The target is a DUF960 domain-containing protein from Eubacteriales: MKKIERYMTRGIQADVPMEIQLFLWELQTGIRKSNKEIDYLQVYDLIIEEGQQKIRHTSEEPEYEKEYVIQVEEPMTAKIYIIEDDYGDKLVETMLLAEEY

The starting antibody Fv has heavy (HC) and light (LC) chains, each numbered sequentially: VH: QVQLVQSGAEVKKPGESLKISCKGSGYSATLREIGWVRQKPGKGLEWVGIIMVKLGLTRYSPSFQGLVTFSADKSSSTAYLQWSSLQASDTAIYYCARVLRPGDNEIMSVWGQGTTVTVSS VL: QSVLTQPPSASGTPGQRVTISCSGGSSNIGIFAVNWYQQLPATAPKLLIYNNDERPSGVSDRFSGSKSGTSASLAISGLQSVDEADYFCAAADSSSNAVLFGGGTKLTVL

Structure prediction before any mutation:
């Protein structure tokens, strides 16, 4: 089993509240556990709905879509990617703002 | 493991157009983030830019903005670097490279063998 | 800043330890990790060190990297004649939204 290392860009660290960061990592962990193979590019669309954080999680290949509504102290609007890279001896997942891509 | 194979050497005159290629192969050969690097004769490495093939996004070094164009063909796993009007100062070796952690540390993990472009009158 | 600063040359004898410095600024090395590339004569560059101090598979543990503040260093222990090459540091730069390379260091093994 390959080790997974996780990194966040400066923009994620500066702009995205910790509660949201942790939730997105849990979603990423969940889709990986539930699926034999996942798209290397996972997309998280964050919007504020009725004072709550709505998150639309999508990927293209294989096609995936699921929505979540959670209560957080600092809801936000953003488009966030988690990108997987295979280094051979390990996998690396990087969370970044779409605008940093 | 990904391998990148670049098109052969080119000899051109000033004002001519040129399109050179970088083809990905190997297991999981879906073309992803490809960076381009220039090396003029006897000089160091210069970052030209990056193409993010899945989303069709590009970033160019300020020094190359408007001077070159990146493109890709997903079906053939090939990325391209193109000039509309070559100048003698474009004489160099051009490398493509697979980029890890784009938008962050920009690690160029696997390099093509390079394409030598010679522009002279 | 359009380039990181490296010494243009370095030298050592077989078995020695040599270091190559790389100096940048707050918008590049101060924020982003440093990668190192080796270019043997008449060949394409090869990734030698990434994320300041990590080695890809197949790279000898004689190579090591470090970073402090806005400067980085590549160390080569147990110097061998096959280490004779050009060495480039690189880092992303937030001010230009580009990758910067150092000018390169030509290592000679005497």
């Amino acid at each position: 089993m390959k080790k997974i290392e996780r990194y966040m860009t400066r923009g994620i660290q500066a702009d995205v509240p910790m509660e949201i960061q942790l939730f997105l990592w849990e979603l990423q962990t969940g889709i990986r556990k539930s699926n034999k193979e996942i798209d290397y590019l996972q997309v998280y669309d964050l919007i504020i709905e009725e004072g709550q954080q709505k998150i639309r999680h999508t990927s293209e290949e294989p096609e995936y879509e699921k929505e979540y509504v959670i209560q957080v102290e600092e809801p936000m609007t953003a488009k966030i990617y988690i990108i997987e890279d295979d280094y051979g001896d390990k996998l690396v997942e990087t969370m970044l703002l779409a605008e940093e891509y | 493991q990904v391998q990148l194979v670049q098109s052969g050497a080119e000899v051109k005159k000033p004002g001519e157009s040129l399109k050179i290629s970088c083809k990905g192969s190997g297991y999981s050969a879906t073309l992803r983030e490809i960076g381009w690097v220039r090396q003029k004769p006897g000089k160091g490495l210069e970052w030209v830019g990056i193409i993010m093939v899945k989303l069709g996004l590009t970033r160019y070094s300020p020094s190359f903005q408007g001077l070159v164009t990146f493109s890709a063909d997903k079906s053939s796993s090939t990325a391209y670097l193109q000039w509309s009007s070559l100048q003698a100062s474009d004489t160099a070796i051009y490398y493509c490279a697979r980029v890890l952690r784009p938008g962050d540390n920009e690690i160029m993990s696997v390099w093509g063998q390079g394409t030598t472009v010679t522009v002279s009158s | 800043q359009s380039v990181l600063t490296q010494p243009p040359s370095a030298s050592g004898t077989p078995g020695q330890r040599v270091t190559i410095s790389c100096s940048g600024g707050s918008s590049n090395i101060g924020i982003f990790a440093v990668n190192w590339y080796q270019q043997l004569p008449a060949t394409a560059p090869k990734l030698l060190i990434y994320n300041n101090d990590e080695r890809p598979s197949g790279v000898s543990d004689r190579f090591s990297g470090s970073k402090s503040g806005t400067s980085a260093s590549l160390a080569i222990s147990g110097l061998q004649s096959v280490d004779e090459a050009d060495y480039f540091c690189a880092a992303a730069d937030s001010s230009s939204n580009a990758v910067l390379f150092g000018g390169g260091t030509k290592l000679t093994v005497l």

All structures and effects on binding here are a model's predictions, not measurements.

HC K54, in CDR-H2, forms salt bridges with target D39 and E60, while LC S57 has no steady contact. Is HC K54V/LC S57K predicted to bind worse than the start? No, about equally, so the start stays. The pose shifts, valine lies against target Y40, L41 and E60, and the new lysine grazes D89. Nonpolar contact may offset the lost salt bridges.

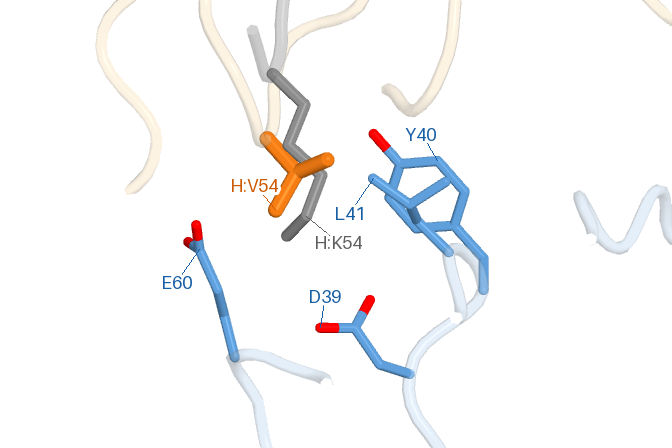
HC K54V (old side chain gray, new orange) beside target D39, Y40, L41 and E60 (blue). Dashes in these pictures mark polar contacts in a single prediction; a bond that most other predictions lack is treated as absent in the text.

HC G103, in CDR-H3, brushes target T9, L96 and E100. Would HC G103Q be worth keeping? No, predicted binding declines. Glutamine meets target Y7 in a shifted pose, and HC R101 loses that contact, suggesting little room for a side chain here.

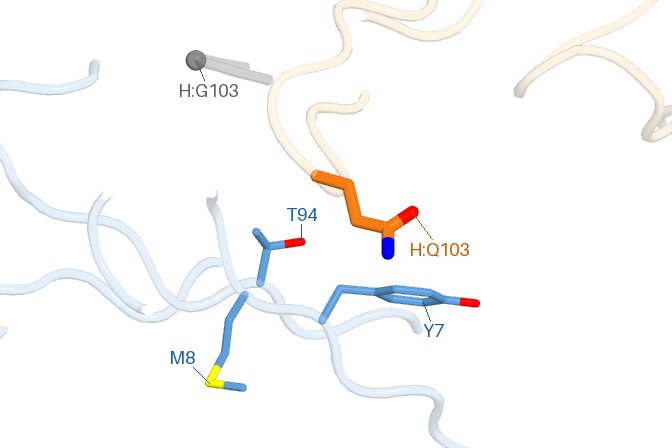
HC G103Q near target Y7, M8 and T94, with the old binder overlaid on the new pose.

HC R32, in CDR-H1, touches target Y40, hydrogen-bonds to the E84 backbone and pairs with D85; HC L100 rests against target D85 and Y87. Is HC R32M/L100M deleterious? No, it is predicted to be advantageous and becomes the best design so far. HC M32 contacts target Y40 and D85, and HC M100 keeps leucine's partners. A shifted pose adds contacts, including a salt bridge from HC K74 to target E60, which may explain the gain.

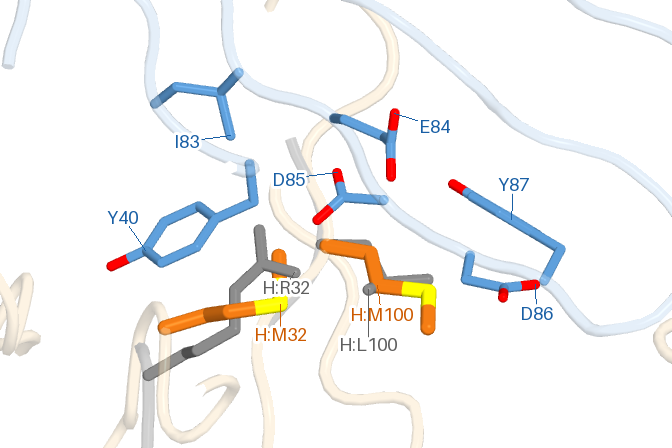
HC R32M/L100M with target Y40, E84, D85 and Y87.

HC K54 now pairs with target D39, E60 and E61, and HC M100 touches target D85 and Y87. Does HC K54H/M100K tend to improve or spoil binding? It is predicted to spoil it badly. No reliable pose emerges, so contacts cannot show which change is responsible.

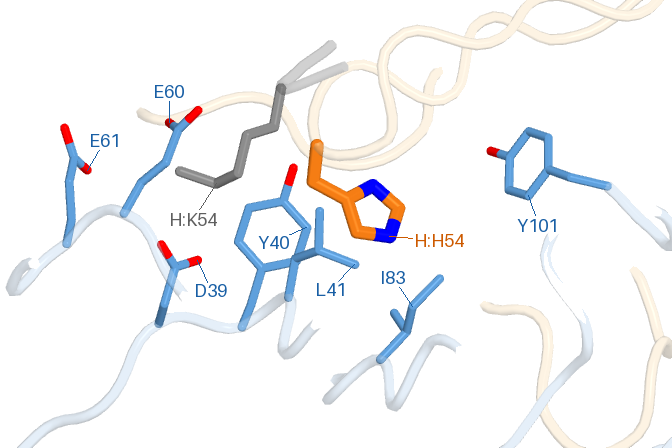
HC K54H, overlaid on the earlier pose, near target D39, E60 and E61.

Besides pairing with those acids, HC K54 leans on target Y40 and L41. Is HC K54G a gain, a loss or a wash? A predicted loss. Glycine makes only a backbone hydrogen bond to target Y40. Since the valine mutant holds up, side-chain packing may matter here as well as charge.

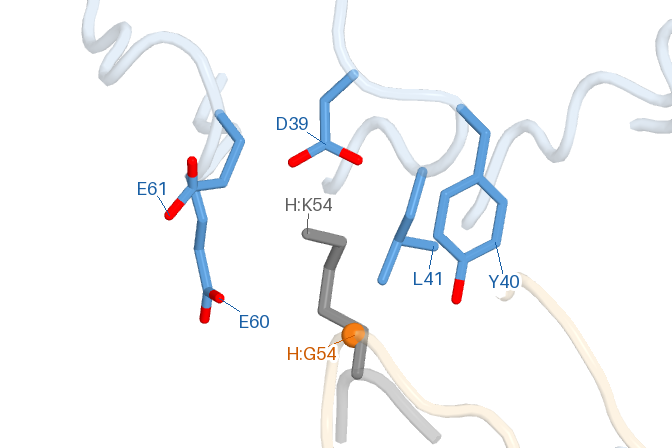
HC K54G with target D39, Y40, L41, E60 and E61.

HC M32 contacts target Y40 and D85, and LC I31, in CDR-L1, contacts target R10. How does HC M32R/LC I31V alter binding? It boosts predicted binding, and both changes are kept. The restored arginine forms a salt bridge with target E84 and hydrogen-bonds to its backbone, while valine only skims R10. The polar contacts are a plausible cause, though neither change is tested alone.

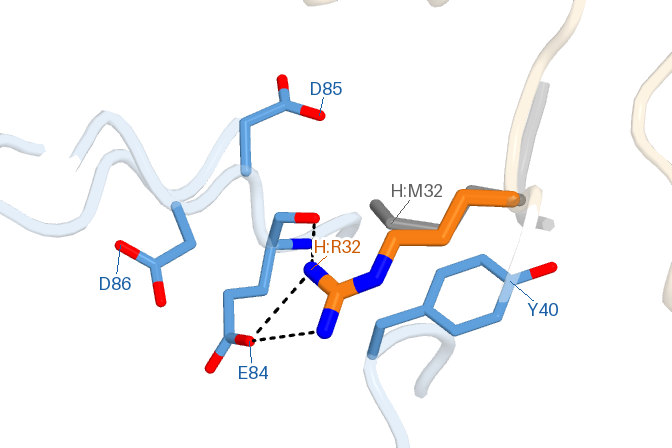
HC M32R with target Y40, E84 and D85.

HC V53 has no lasting contact; HC R101 lies against target I83 and Y101 and hydrogen-bonds through its backbone to target D85 and T94. Is HC V53M/R101I predicted to bind worse than the best design so far? Yes, far worse. Methionine hardly reaches target Y40. Isoleucine keeps the backbone bonds but loses the packing, and HC E33 loses its hydrogen bond to target Y101. A looser hold on that tyrosine may be responsible.

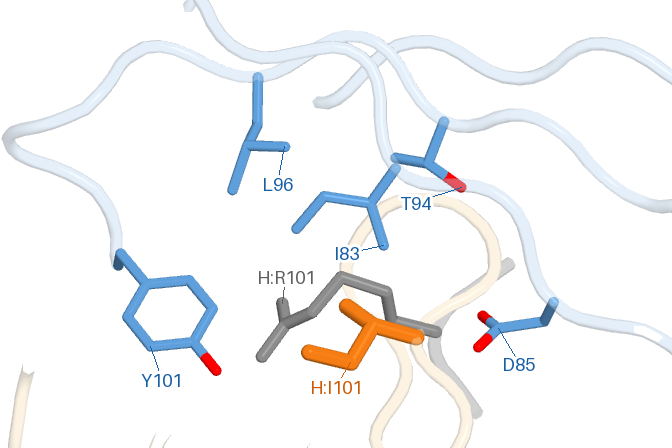
HC R101I with target I83, D85, T94 and Y101.

HC M52, in CDR-H2, nestles among target L41, Y81 and Y101, and the HC G103 backbone hydrogen-bonds to target T94. Would HC M52L/G103Y be worth adopting? No, modelled binding declines. Leucine loses target Y81 but gains a backbone bond to Y101. The new tyrosine meets target Y7, and CDR-H3 loses its bonds to T94, again suggesting that a side chain displaces the loop.

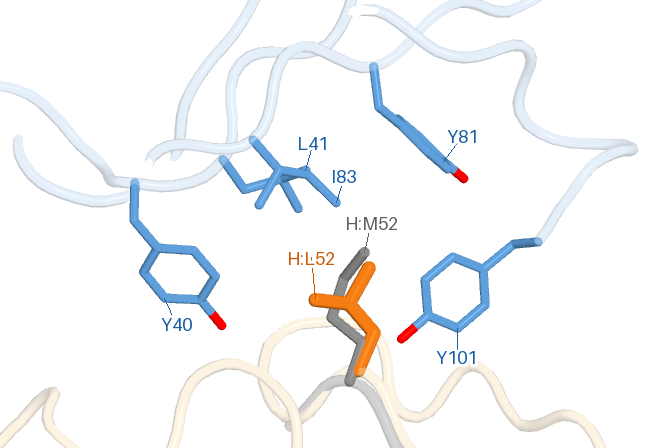
HC M52L with target L41, Y81 and Y101.

HC K54 still pairs with target D39, E60 and E61. Is HC K54R deleterious? No, it is predicted to be neutral, and lysine stays. Arginine makes the same salt bridges, so either long, positive side chain seems to suit this acidic patch.

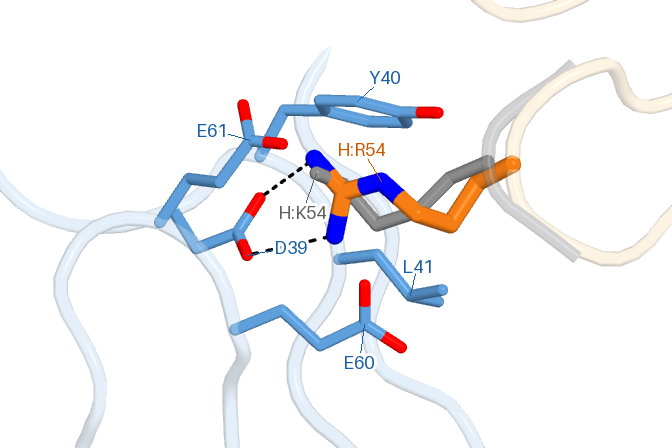
HC K54R with target D39, E60 and E61.

HC E33 hydrogen-bonds to target Y101 near the like-charged D85, and HC D104 touches target T9 and R10. Does HC E33W/D104E tend to improve or spoil binding? It severely spoils predicted binding. Tryptophan contacts target I83 and Y101 without the hydrogen bond, while HC E104 adds a salt bridge to target R10. Tryptophan's bulk or the missing bond may outweigh that bridge, but the changes are not separated.

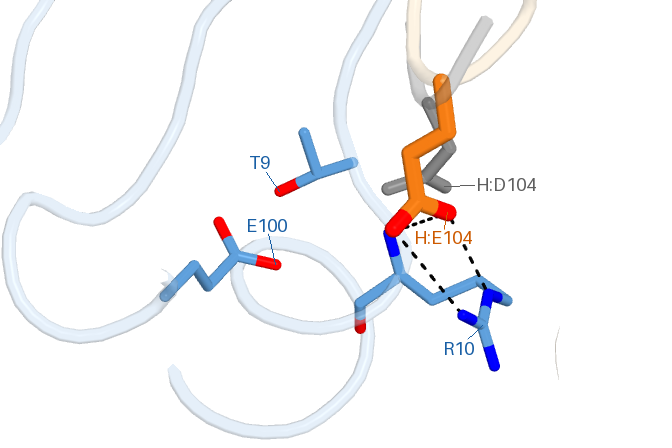
HC D104E with target T9, R10 and E100.

HC P102, in CDR-H3, rests on target Y7. Is HC P102Q a gain, a loss or a wash? A predicted gain, and it is carried forward. Glutamine keeps that contact, hydrogen-bonds to target Y7 and reaches V92, while HC R59 and I107 pick up target Y101 and Y87, respectively. The amide probably suits the polar tyrosine, and removing proline may let the loop settle.

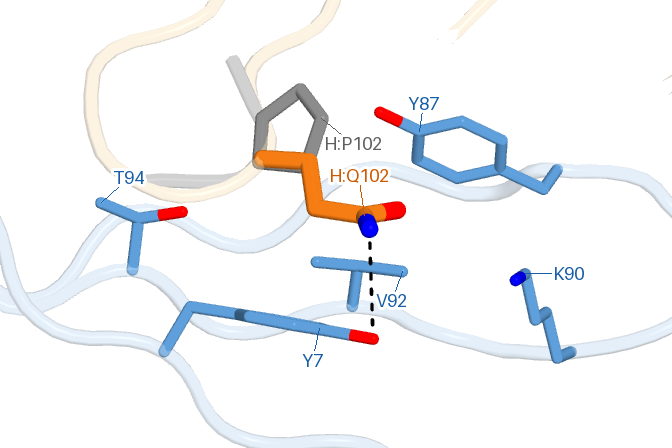
HC P102Q with target Y7, Y87 and V92.

HC M100 sits against target D85 and Y87. What does HC M100S do to binding? It leaves predicted binding about as is, and methionine stays. Serine touches the same residues, so bulk seems unnecessary here.

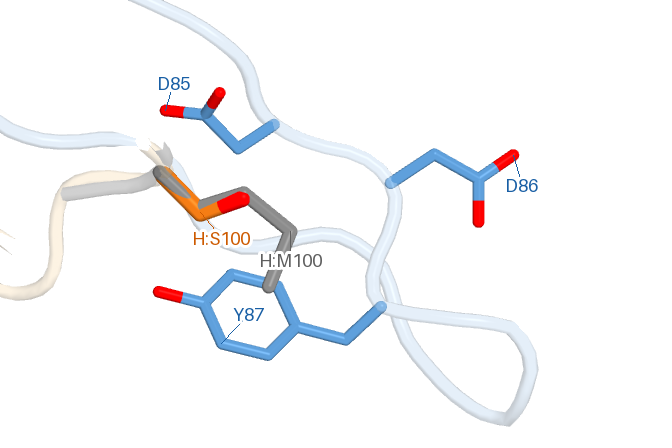
HC M100S with target D85, D86 and Y87.

LC Y50, in the framework, leans on target Y87. Is LC Y50K expected to bind worse than the best design so far? No, about equally, and it is not adopted. Lysine preserves the contact, perhaps through its hydrocarbon stem, despite the nearby positive charge of target K90.

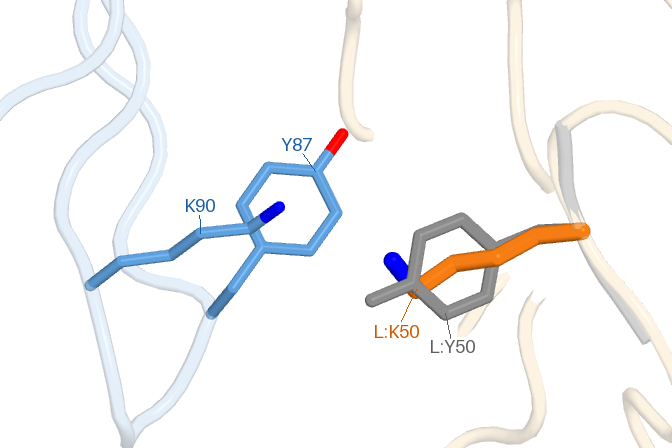
LC Y50K with target Y87 and K90.

HC R59 touches target Y101, and HC I107 touches target Y87. Would HC R59F/I107R be worth keeping? No, predicted binding falls steeply. Phenylalanine retains the contact, while arginine trades packing for a hydrogen bond to target Y87. HC L57 loses target Y101, and HC R101 loses its backbone bond to target Y87, so disruption around either tyrosine could be the cause.

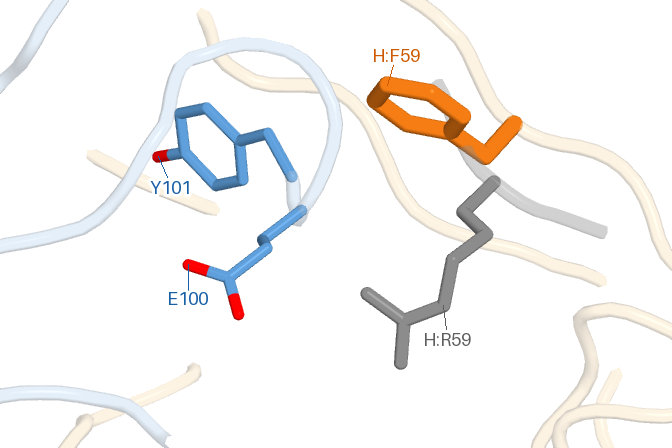
HC R59F with target E100 and Y101.

HC K54 engages the target's acidic patch, and HC I107 still lies against target Y87. Is HC K54R/I107P deleterious? No, it is neutral in the model, and neither change is kept. Arginine retains the salt bridges. Proline scarcely reaches target Y87, but a new backbone bond from HC M100 to that residue may compensate.

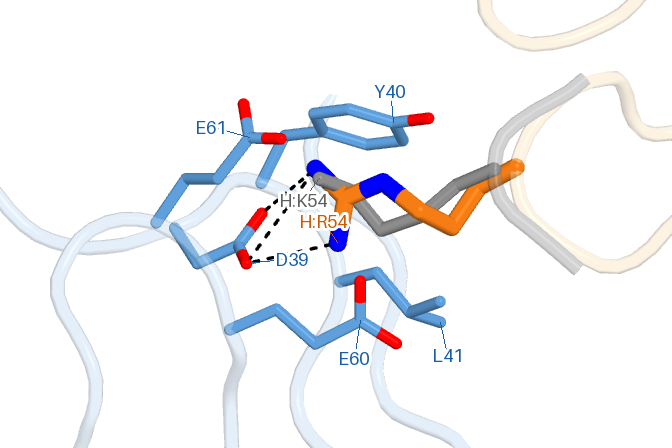
HC K54R with target D39, Y40, E60 and E61.

HC I50 grazes target Y101, and the HC G103 backbone bonds to target T94. Does HC I50L/G103D tend to improve or spoil binding? It is predicted to spoil it greatly. Leucine contacts target Y101 more fully, but aspartate lies against Y7 and loses the T94 bond. The other glycine replacements make this change the likelier cause.

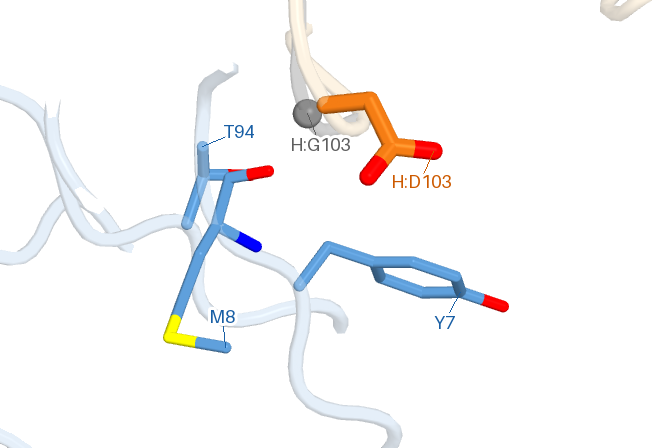
HC G103D with target Y7, M8 and T94.

The best design overall, predicted to bind far better than the start, carries HC L100M/P102Q and LC I31V: VH: QVQLVQSGAEVKKPGESLKISCKGSGYSATLREIGWVRQKPGKGLEWVGIIMVKLGLTRYSPSFQGLVTFSADKSSSTAYLQWSSLQASDTAIYYCARVMRQGDNEIMSVWGQGTTVTVSS VL: QSVLTQPPSASGTPGQRVTISCSGGSSNIGVFAVNWYQQLPATAPKLLIYNNDERPSGVSDRFSGSKSGTSASLAISGLQSVDEADYFCAAADSSSNAVLFGGGTKLTVL

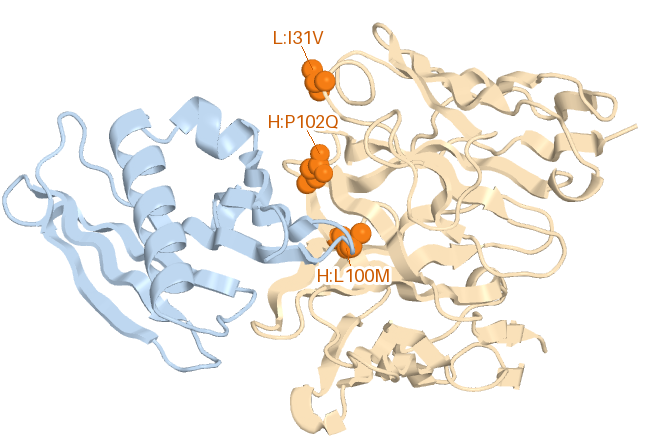
The final complex, with the target pale blue, the binder pale orange and side chains differing from the start as orange spheres.

The predictions favor an interface carried mainly by the heavy chain. Lysine or arginine at HC 54 suits target D39, E60 and E61, though valine appears tolerable, and arginine at HC 32 pairs with target E84. Nonpolar HC M52, L55 and L57 cover the patch formed by target L41, Y81 and Y101, with HC E33 and R101 also holding that last tyrosine. In CDR-H3, the predictions favor glutamine at HC 102 for target Y7 and glycine at HC 103 beside target T94, while HC 100 and LC 50 are more permissive.

They disfavor adding a side chain at HC 103 or removing the one at HC 54. On the weaker evidence of paired changes, they also discourage HC K54H/M100K, V53M/R101I, E33W/D104E and R59F/I107R.